Mutations at the interface of an antibody Fv designed against YxiE

The starting design is an antibody Fv modelled against a largely helical surface of the universal stress protein YxiE from Alphaproteobacteria. All structures and outcomes described here are computed predictions, and none has been tested experimentally.

Target sequence: MFSKILVAVDGSEQSDRAVDTAIDLARKYDGLVIALCVYRHHSQAEASLSMVRVGLQGGDTPDQALKQFATETAAAAKARLIEGGVEKVEAFAKRGHPARAIVDFADQRNCDAIVLGARGHGDADGFFLGSVSHKVVGLSKVTCVVAK

Starting design: VH: EVQLLESGGGLVQPGGSLRLSCAASGFTLSDYNLSWVRQAPGKGLEWVSSIRNIGGKIYYADSVKGRFTISRDNSKNTLYLQMNSLRAEDTAVYYCARDGGSRFGGIYPLSVWGQGTTVTVSS VL: QAVLTQPASLSASPGASASLTCTLRSGIKMEDAIPYWYQQKPGSPPQYLLRYFSAFFKQQGSGVPSRFSGSKDASANAGILLISGLQSEDEADYYCMIQNKGQLVFGGGTKLTVL

A model of the two together, with the target as the first chain:
Amino acid sequence: MFSKILVAVDGSEQSDRAVDTAIDLARKYDGLVIALCVYRHHSQAEASLSMVRVGLQGGDTPDQALKQFATETAAAAKARLIEGGVEKVEAFAKRGHPARAIVDFADQRNCDAIVLGARGHGDADGFFLGSVSHKVVGLSKVTCVVAK
Amino acid sequence: EVQLLESGGGLVQPGGSLRLSCAASGFTLSDYNLSWVRQAPGKGLEWVSSIRNIGGKIYYADSVKGRFTISRDNSKNTLYLQMNSLRAEDTAVYYCARDGGSRFGGIYPLSVWGQGTTVTVSS
Amino acid sequence: QAVLTQPASLSASPGASASLTCTLRSGIKMEDAIPYWYQQKPGSPPQYLLRYFSAFFKQQGSGVPSRFSGSKDASANAGILLISGLQSEDEADYYCMIQNKGQLVFGGGTKLTVL
């Protein structure tokens, strides 16, 4: 149990708590941790708002800016997992709808657990707090751990 | 008024023992990662030991492993460092420090430091 | 043994900039690490300044002026603390730190003199 853990991250304080939880589980069970940040494609208007939220310059296309932010978010989570003593760590950024992409990626990589925060920046892209974590718990076939 | 206050330093002979205390106020100790960091006279900072809030995992620097024991008493909101088999090179100001974290982790800078307590191991 | 190497001293004039380096000498890449920076004045405990993983993942300590900033030099495998607009109060010892597998590693420190 907990031999391959997916931790979903978005750079928020809540996803930082999820990373710390994943560290504890991986050390107890000697597990591999995969850090995943999902970014989604937006309309022109949504893309402009997303670029303001991530603070990127107008030199990049909206998709390039979101991909770079997601890539760095996953890489930062990897750095923190390494700080915590996790021996086997991978980091990925994927384009998609957050909850579906998280569940699909966990299944594709044969993860036996998903760790995520109760809230995150996904709520800044949507209307309600915790919507991604709620959906993942409902869709997932594997153990979910929601860090508060 | 988040504060850490070290005590228990003093003069001790080589081979002796001391127990340092670090009393926390303004926050719950068990919510944070905690560290002891020392500084010998005229020297830089040297990490000694840490205890994690989640899971209680304990880490020691190689220089103190087997001689020092970190612990905490959540009912007293106090961190301890039991120092045994003291050597002259253990002479230092000992600081306790807390990260900036949350209940399940967070940002790991040593953001709150005590004033330090001085340990002198006479040769 | 220090995993992190810092120059022992650095001098700069008021109003100028100082660039303090923190070089990883082990097999760890600074690209994968988070350097934390601390300031220590004589007779006082260290004070947290900032951390820098990347342009998107950095944090300024509470009350730390914006003239303090972090960066990295990948070719040198180093973290960098930049202090611009130097003031006399910036004269202090500066330490970098990383955390690896639960252990904290401090650099040897740089004494900054503001002349």

Binder residues carry H: for the heavy chain or L: for the light chain, while target residues have no prefix. Numbering is sequential along each chain and follows no antibody scheme.

In CDR-L2, L:Phe53, L:Phe56 and L:Phe57 lie along the target helix between Gln68 and Ala79, and L:Ser54 hydrogen-bonds to Glu72. Further along, Glu83 meets L:Ile34, L:Tyr36, L:Gln99 and the CDR-L3 backbone. CDR-H2 rests on another helix, at Asp20, Asp24 and Arg27. This design is the first baseline, and each variant is made from and compared with the baseline current at the time.

1. L:Y36F is predicted to weaken binding greatly. The tyrosine in CDR-L1 hydrogen-bonds to Glu83, and with phenylalanine the Fv cannot be placed reliably. Since only the hydroxyl is removed, Glu83 appears to need a polar partner here.

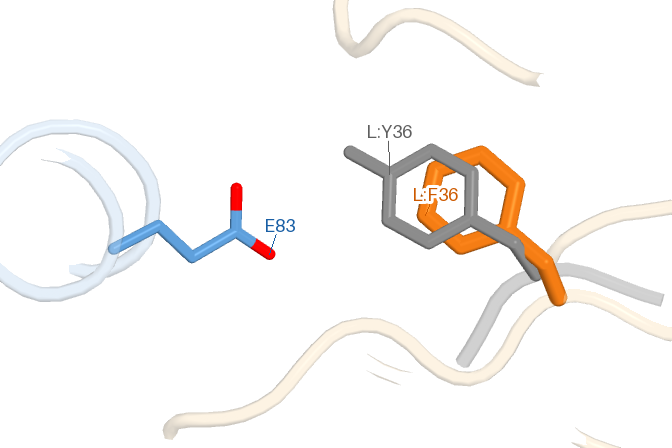
L:Y36F beside Glu83, with the old side chain gray, the new one orange and the target blue. Each close-up shows one of several predicted models, with close polar atoms joined by dashes; only those that persist from model to model count as bonds in the text.

2. L:F53R is expected to hurt severely. The original ring covers Ala75, Ala76 and Ala79, whereas the variant has no dependable binding geometry. These alanines form a shallow nonpolar patch that probably offers a charged side chain little compensation for shedding water.

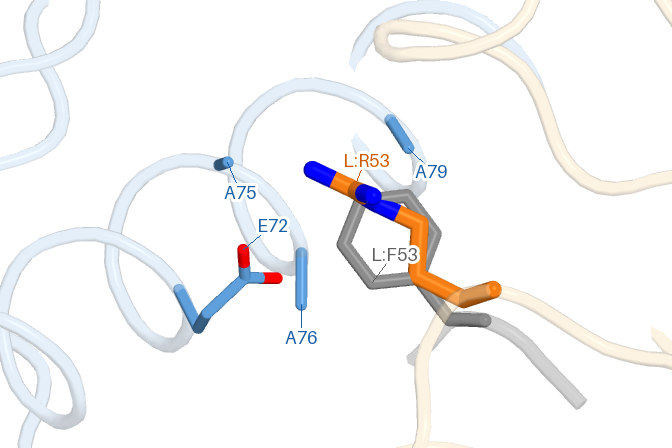
L:F53R with Glu72, Ala75, Ala76 and Ala79.

3. With L:S54E/L:F56K, predicted binding is sharply reduced. The serine bonds to Glu72 and the phenylalanine touches Leu56, Gln68, Phe69 and Glu72, but the variant's placement is too uncertain to assign contacts. Repulsion from Glu72 and lost aromatic packing are both plausible causes.

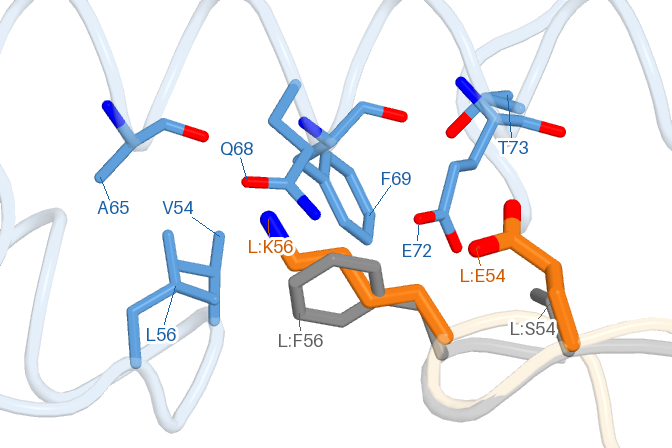
L:S54E/L:F56K laid onto the earlier pose, near Leu56, Gln68, Phe69 and Glu72.

4. L:Y36K is predicted to strengthen binding. The hydrogen bond to Glu83 becomes a salt bridge, suggesting that this carboxylate prefers a positive partner to a neutral one. The gain comes despite H:Arg103 approaching the like-charged Arg17. This variant becomes the baseline.

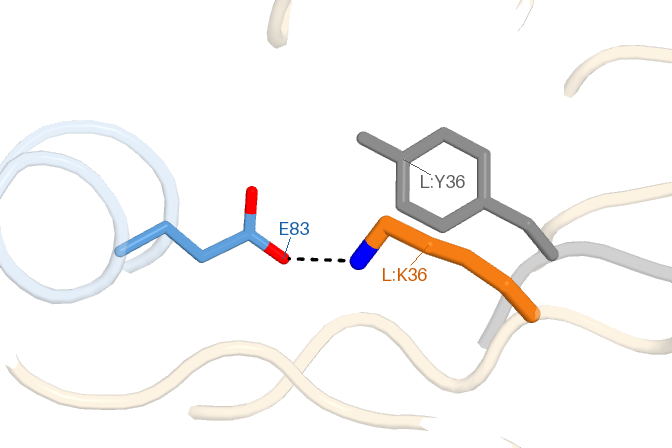
L:Y36K beside Glu83.

5. L:G102N is expected to hurt. This CDR-L3 position keeps its backbone bond to Glu83 and adds a hydrogen bond to the Gly84 backbone, while H:Arg103 gains contact with Glu13. The contacts do not explain the loss, though the loop may rely on glycine's conformational freedom.

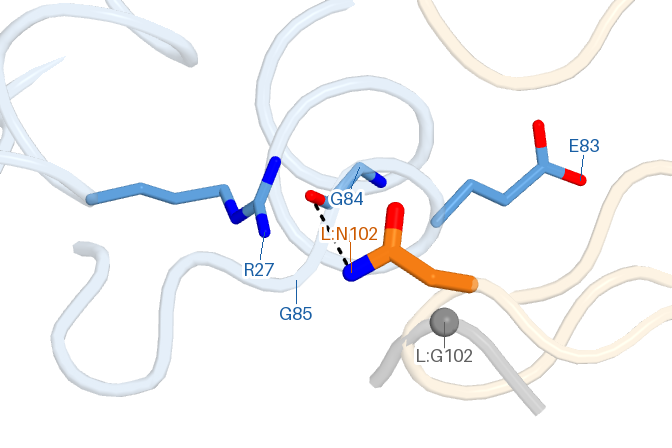
L:G102N with Arg27, Glu83, Gly84 and Gly85.

6. L:Q99R reduces predicted binding. Like glutamine, arginine in CDR-L3 lies against Glu83, and it adds a backbone hydrogen bond but no salt bridge. The Fv shifts and the L:Lys101 salt bridge to Glu87 breaks, which may outweigh the relief of like-charge contacts at Arg17 and Arg27.

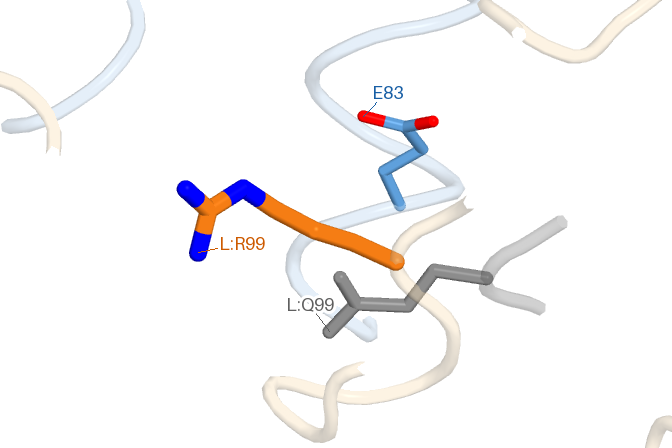
L:Q99R beside Glu83.

7. L:F53W/L:F57R is predicted to be highly damaging. In the baseline, L:Phe53 covers the alanine patch and L:Phe57 contacts Gly11, Glu72, Thr73 and Ala76. No credible arrangement emerges for the variant, and either the larger ring or the new charge could be responsible.

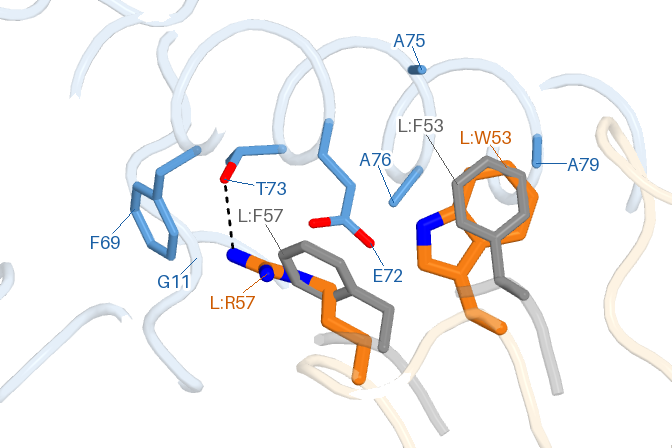
L:F53W/L:F57R with Gly11, Glu72, Thr73, Ala75, Ala76 and Ala79.

8. L:K36R/L:F53V is predicted to weaken binding. Arginine preserves the Glu83 salt bridge, but valine reaches only Ala76 of the three alanines. Although L:Phe56 gains a backbone bond to Glu72, poorer coverage of the patch is a likely cost. The arginine may also contribute.

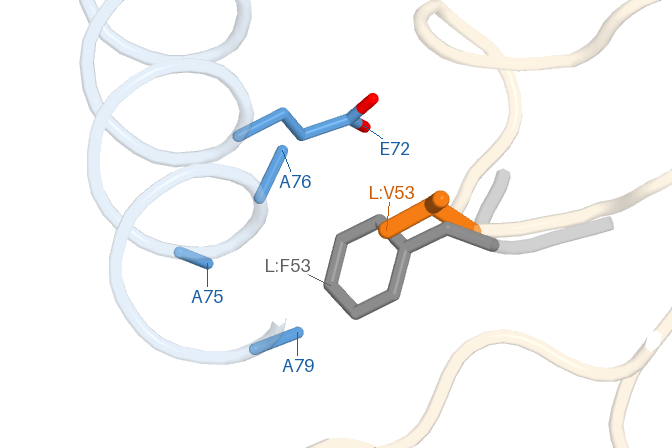
L:F53V with Glu72, Ala75, Ala76 and Ala79.

9. For L:D32I/L:F53L, predicted binding is greatly reduced. The CDR-L1 aspartate rests against Ile82, whereas isoleucine only grazes Ala79 and Ile82. Leucine retains Ala76 and Ala79 but loses Ala75. Packing thins at both sites, so neither mutation can be blamed alone.

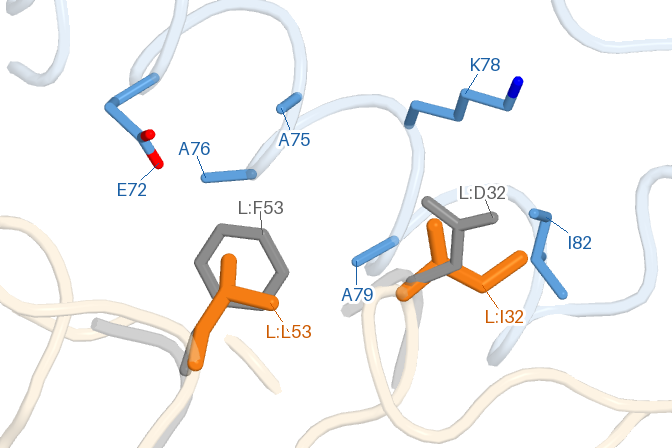
L:D32I/L:F53L with Ala75, Ala76, Ala79 and Ile82.

10. L:F56V/L:F57L is expected to hurt considerably. Together the two rings reach Gly11, Val54, Leu56, Phe69, Glu72, Thr73 and Ala76, while their replacements touch only Glu72. The Glu87 salt bridge also disappears, although H:Ile54 gains contact with Asp24. Shrinking both rings probably sacrifices too much nonpolar contact.

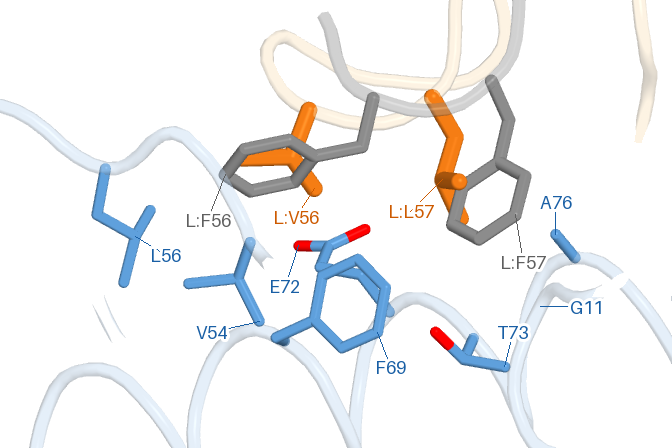
L:F56V/L:F57L with Val54, Leu56, Phe69, Glu72 and Ala76.

11. H:R103H/L:K36E is predicted to be very damaging. The CDR-H3 arginine lies against Asp16, Asp20 and Arg80, while histidine merely brushes Glu13 and Arg17. In the light chain, the salt bridge to Glu83 gives way to two adjacent negative charges. That repulsion fits the earlier variants at this position, but the lost CDR-H3 contacts may matter too.

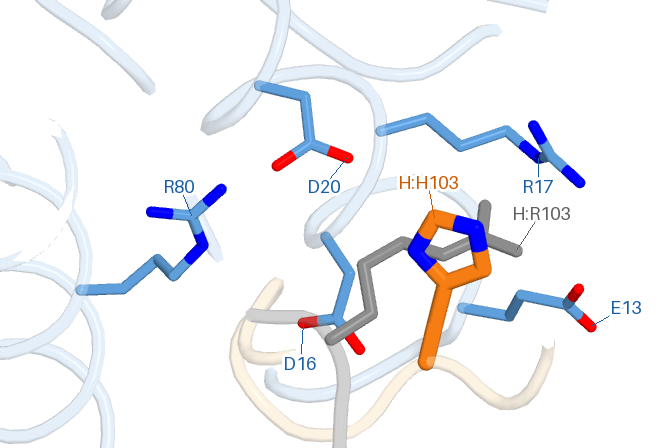
H:R103H with Glu13, Asp16, Arg17, Asp20 and Arg80.

12. H:R52E/L:S54Y strongly reduces predicted binding. In CDR-H2, glutamate turns a like-charge approach to Arg27 into an apparently favorable salt bridge. Tyrosine lies against Glu72 and Ala75 but forfeits the serine's hydrogen bond, while L:Phe56 gains a backbone bond to Glu72. The bulky tyrosine is a plausible cause, although glutamate also brings negative charge toward the helix bearing Asp20 and Asp24.

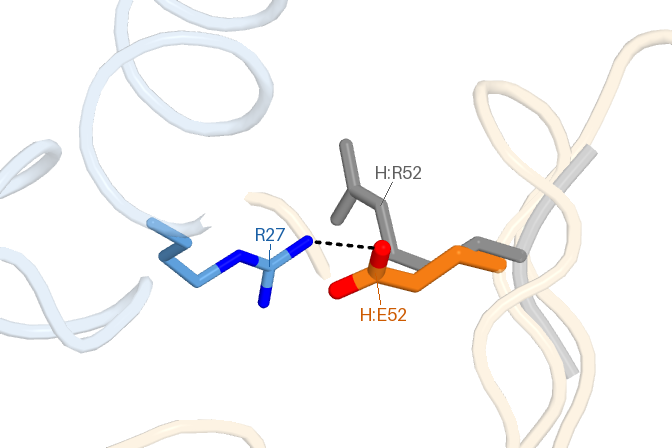
H:R52E beside Arg27, with the old binder laid onto the new pose.

13. L:A33L/L:F57V is predicted to be advantageous. Neither alanine nor leucine at this CDR-L1 position contacts the target consistently, and valine keeps Glu72 and Ala76 while releasing Gly11 and Thr73. The Fv shifts, so that H:Asn33 hydrogen-bonds to Asp20 and H:Arg52 forms a salt bridge to Asp20 and lies against Asp24. Like-charge contacts of H:Arg52 with Arg27 and H:Arg103 with Arg17 vanish, as does the Glu87 salt bridge. The benefit may come from this reseating of the heavy chain, which cannot be credited to either mutation alone. Both enter the baseline.

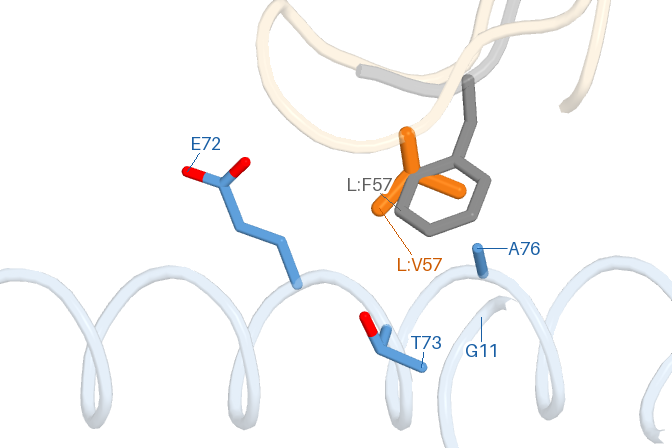
L:F57V with Gly11, Glu72, Thr73 and Ala76.

14. H:R52T is predicted to weaken binding substantially. Arginine forms salt bridges with Asp20 and Asp24, whereas threonine makes only glancing contact with Arg27. Hydrogen bonds from H:Asn33 to Asp20, H:Ile54 to Asp24 and H:Phe104 to Gln14 also go, suggesting that the long cationic side chain anchors the heavy chain.

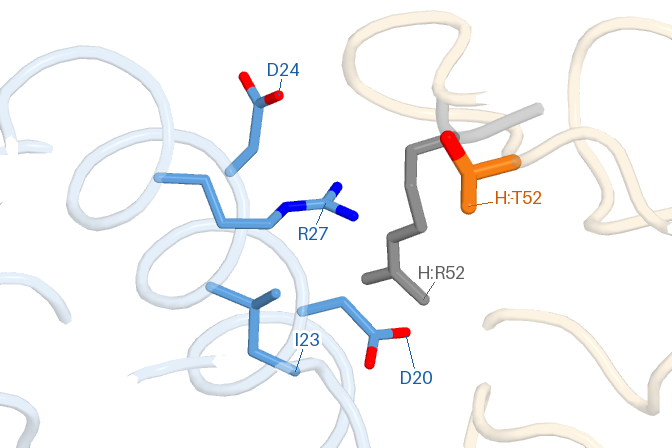
H:R52T with Asp20, Ile23, Asp24 and Arg27.

15. H:G101K is expected to hurt greatly. The CDR-H3 glycine scarcely reaches Arg17, but lysine puts a positive charge beside it. The Fv moves, losing the H:Asn33 bond to Asp20 and the packing of H:Arg52 against Asp24 and H:Ile54 against Thr21. Repulsion, added bulk or both may displace it.

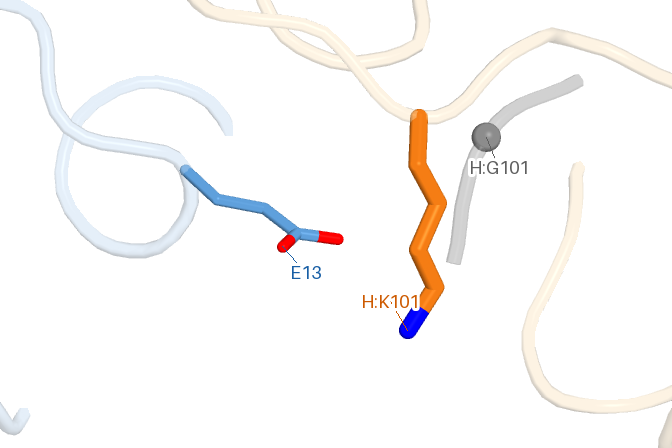
H:G101K with Glu13, the old binder laid onto the new pose.

16. With L:S54N, predicted binding is markedly reduced. Asparagine hydrogen-bonds to Glu72 as serine does, but L:Val57 loses contact with that residue. So small a change hardly explains so large a loss, though the site may have room only for a small side chain.

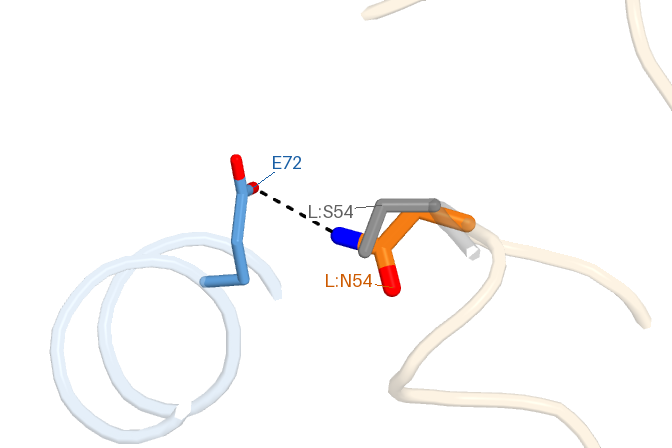
L:S54N beside Glu72.

The best design overall is variant 13, which carries L:A33L/L:Y36K/L:F57V. Its predicted binding is greatly improved over the starting design, and its interface is modelled with confidence.

Final design: VH: EVQLLESGGGLVQPGGSLRLSCAASGFTLSDYNLSWVRQAPGKGLEWVSSIRNIGGKIYYADSVKGRFTISRDNSKNTLYLQMNSLRAEDTAVYYCARDGGSRFGGIYPLSVWGQGTTVTVSS VL: QAVLTQPASLSASPGASASLTCTLRSGIKMEDLIPKWYQQKPGSPPQYLLRYFSAFVKQQGSGVPSRFSGSKDASANAGILLISGLQSEDEADYYCMIQNKGQLVFGGGTKLTVL

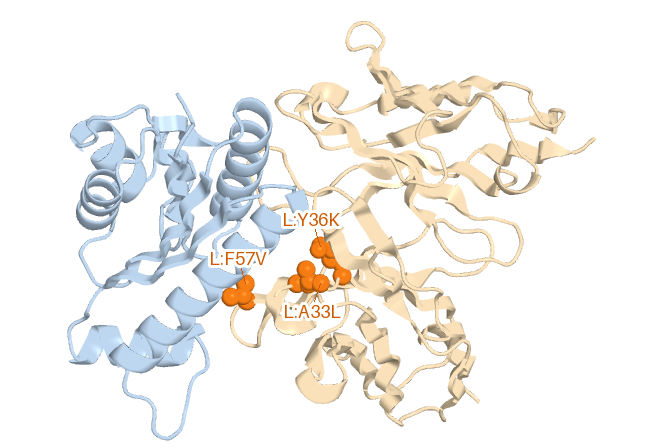
The final complex, with the target pale blue, the binder pale orange and side chains that differ from the start as orange spheres.

On the light chain, the predictions favor lysine at L:36 opposite Glu83, supported by CDR-L3 backbone bonds, with L:Gln99 and L:Gly102 retained. They also favor phenylalanine at L:53 across the three alanines and a small hydrogen-bonding serine at L:54 beside Glu72. L:Phe56 seems worth keeping and L:57 can be as small as valine, although both conclusions rest on paired mutations.

On the heavy chain, they favor arginine at H:52 against Asp20 and Asp24, with H:Asn33 and H:Ile54 alongside and the CDR-H3 backbone bonding to Glu13, Gln14, Asp16 and Arg17. They disfavor charge on the alanine patch, a nonpolar or acidic residue at L:36, larger side chains at L:54 and lysine at H:101 beside Arg17. An added hydrogen bond or salt bridge is expected to help only if the rest of the Fv still sits well on both helices.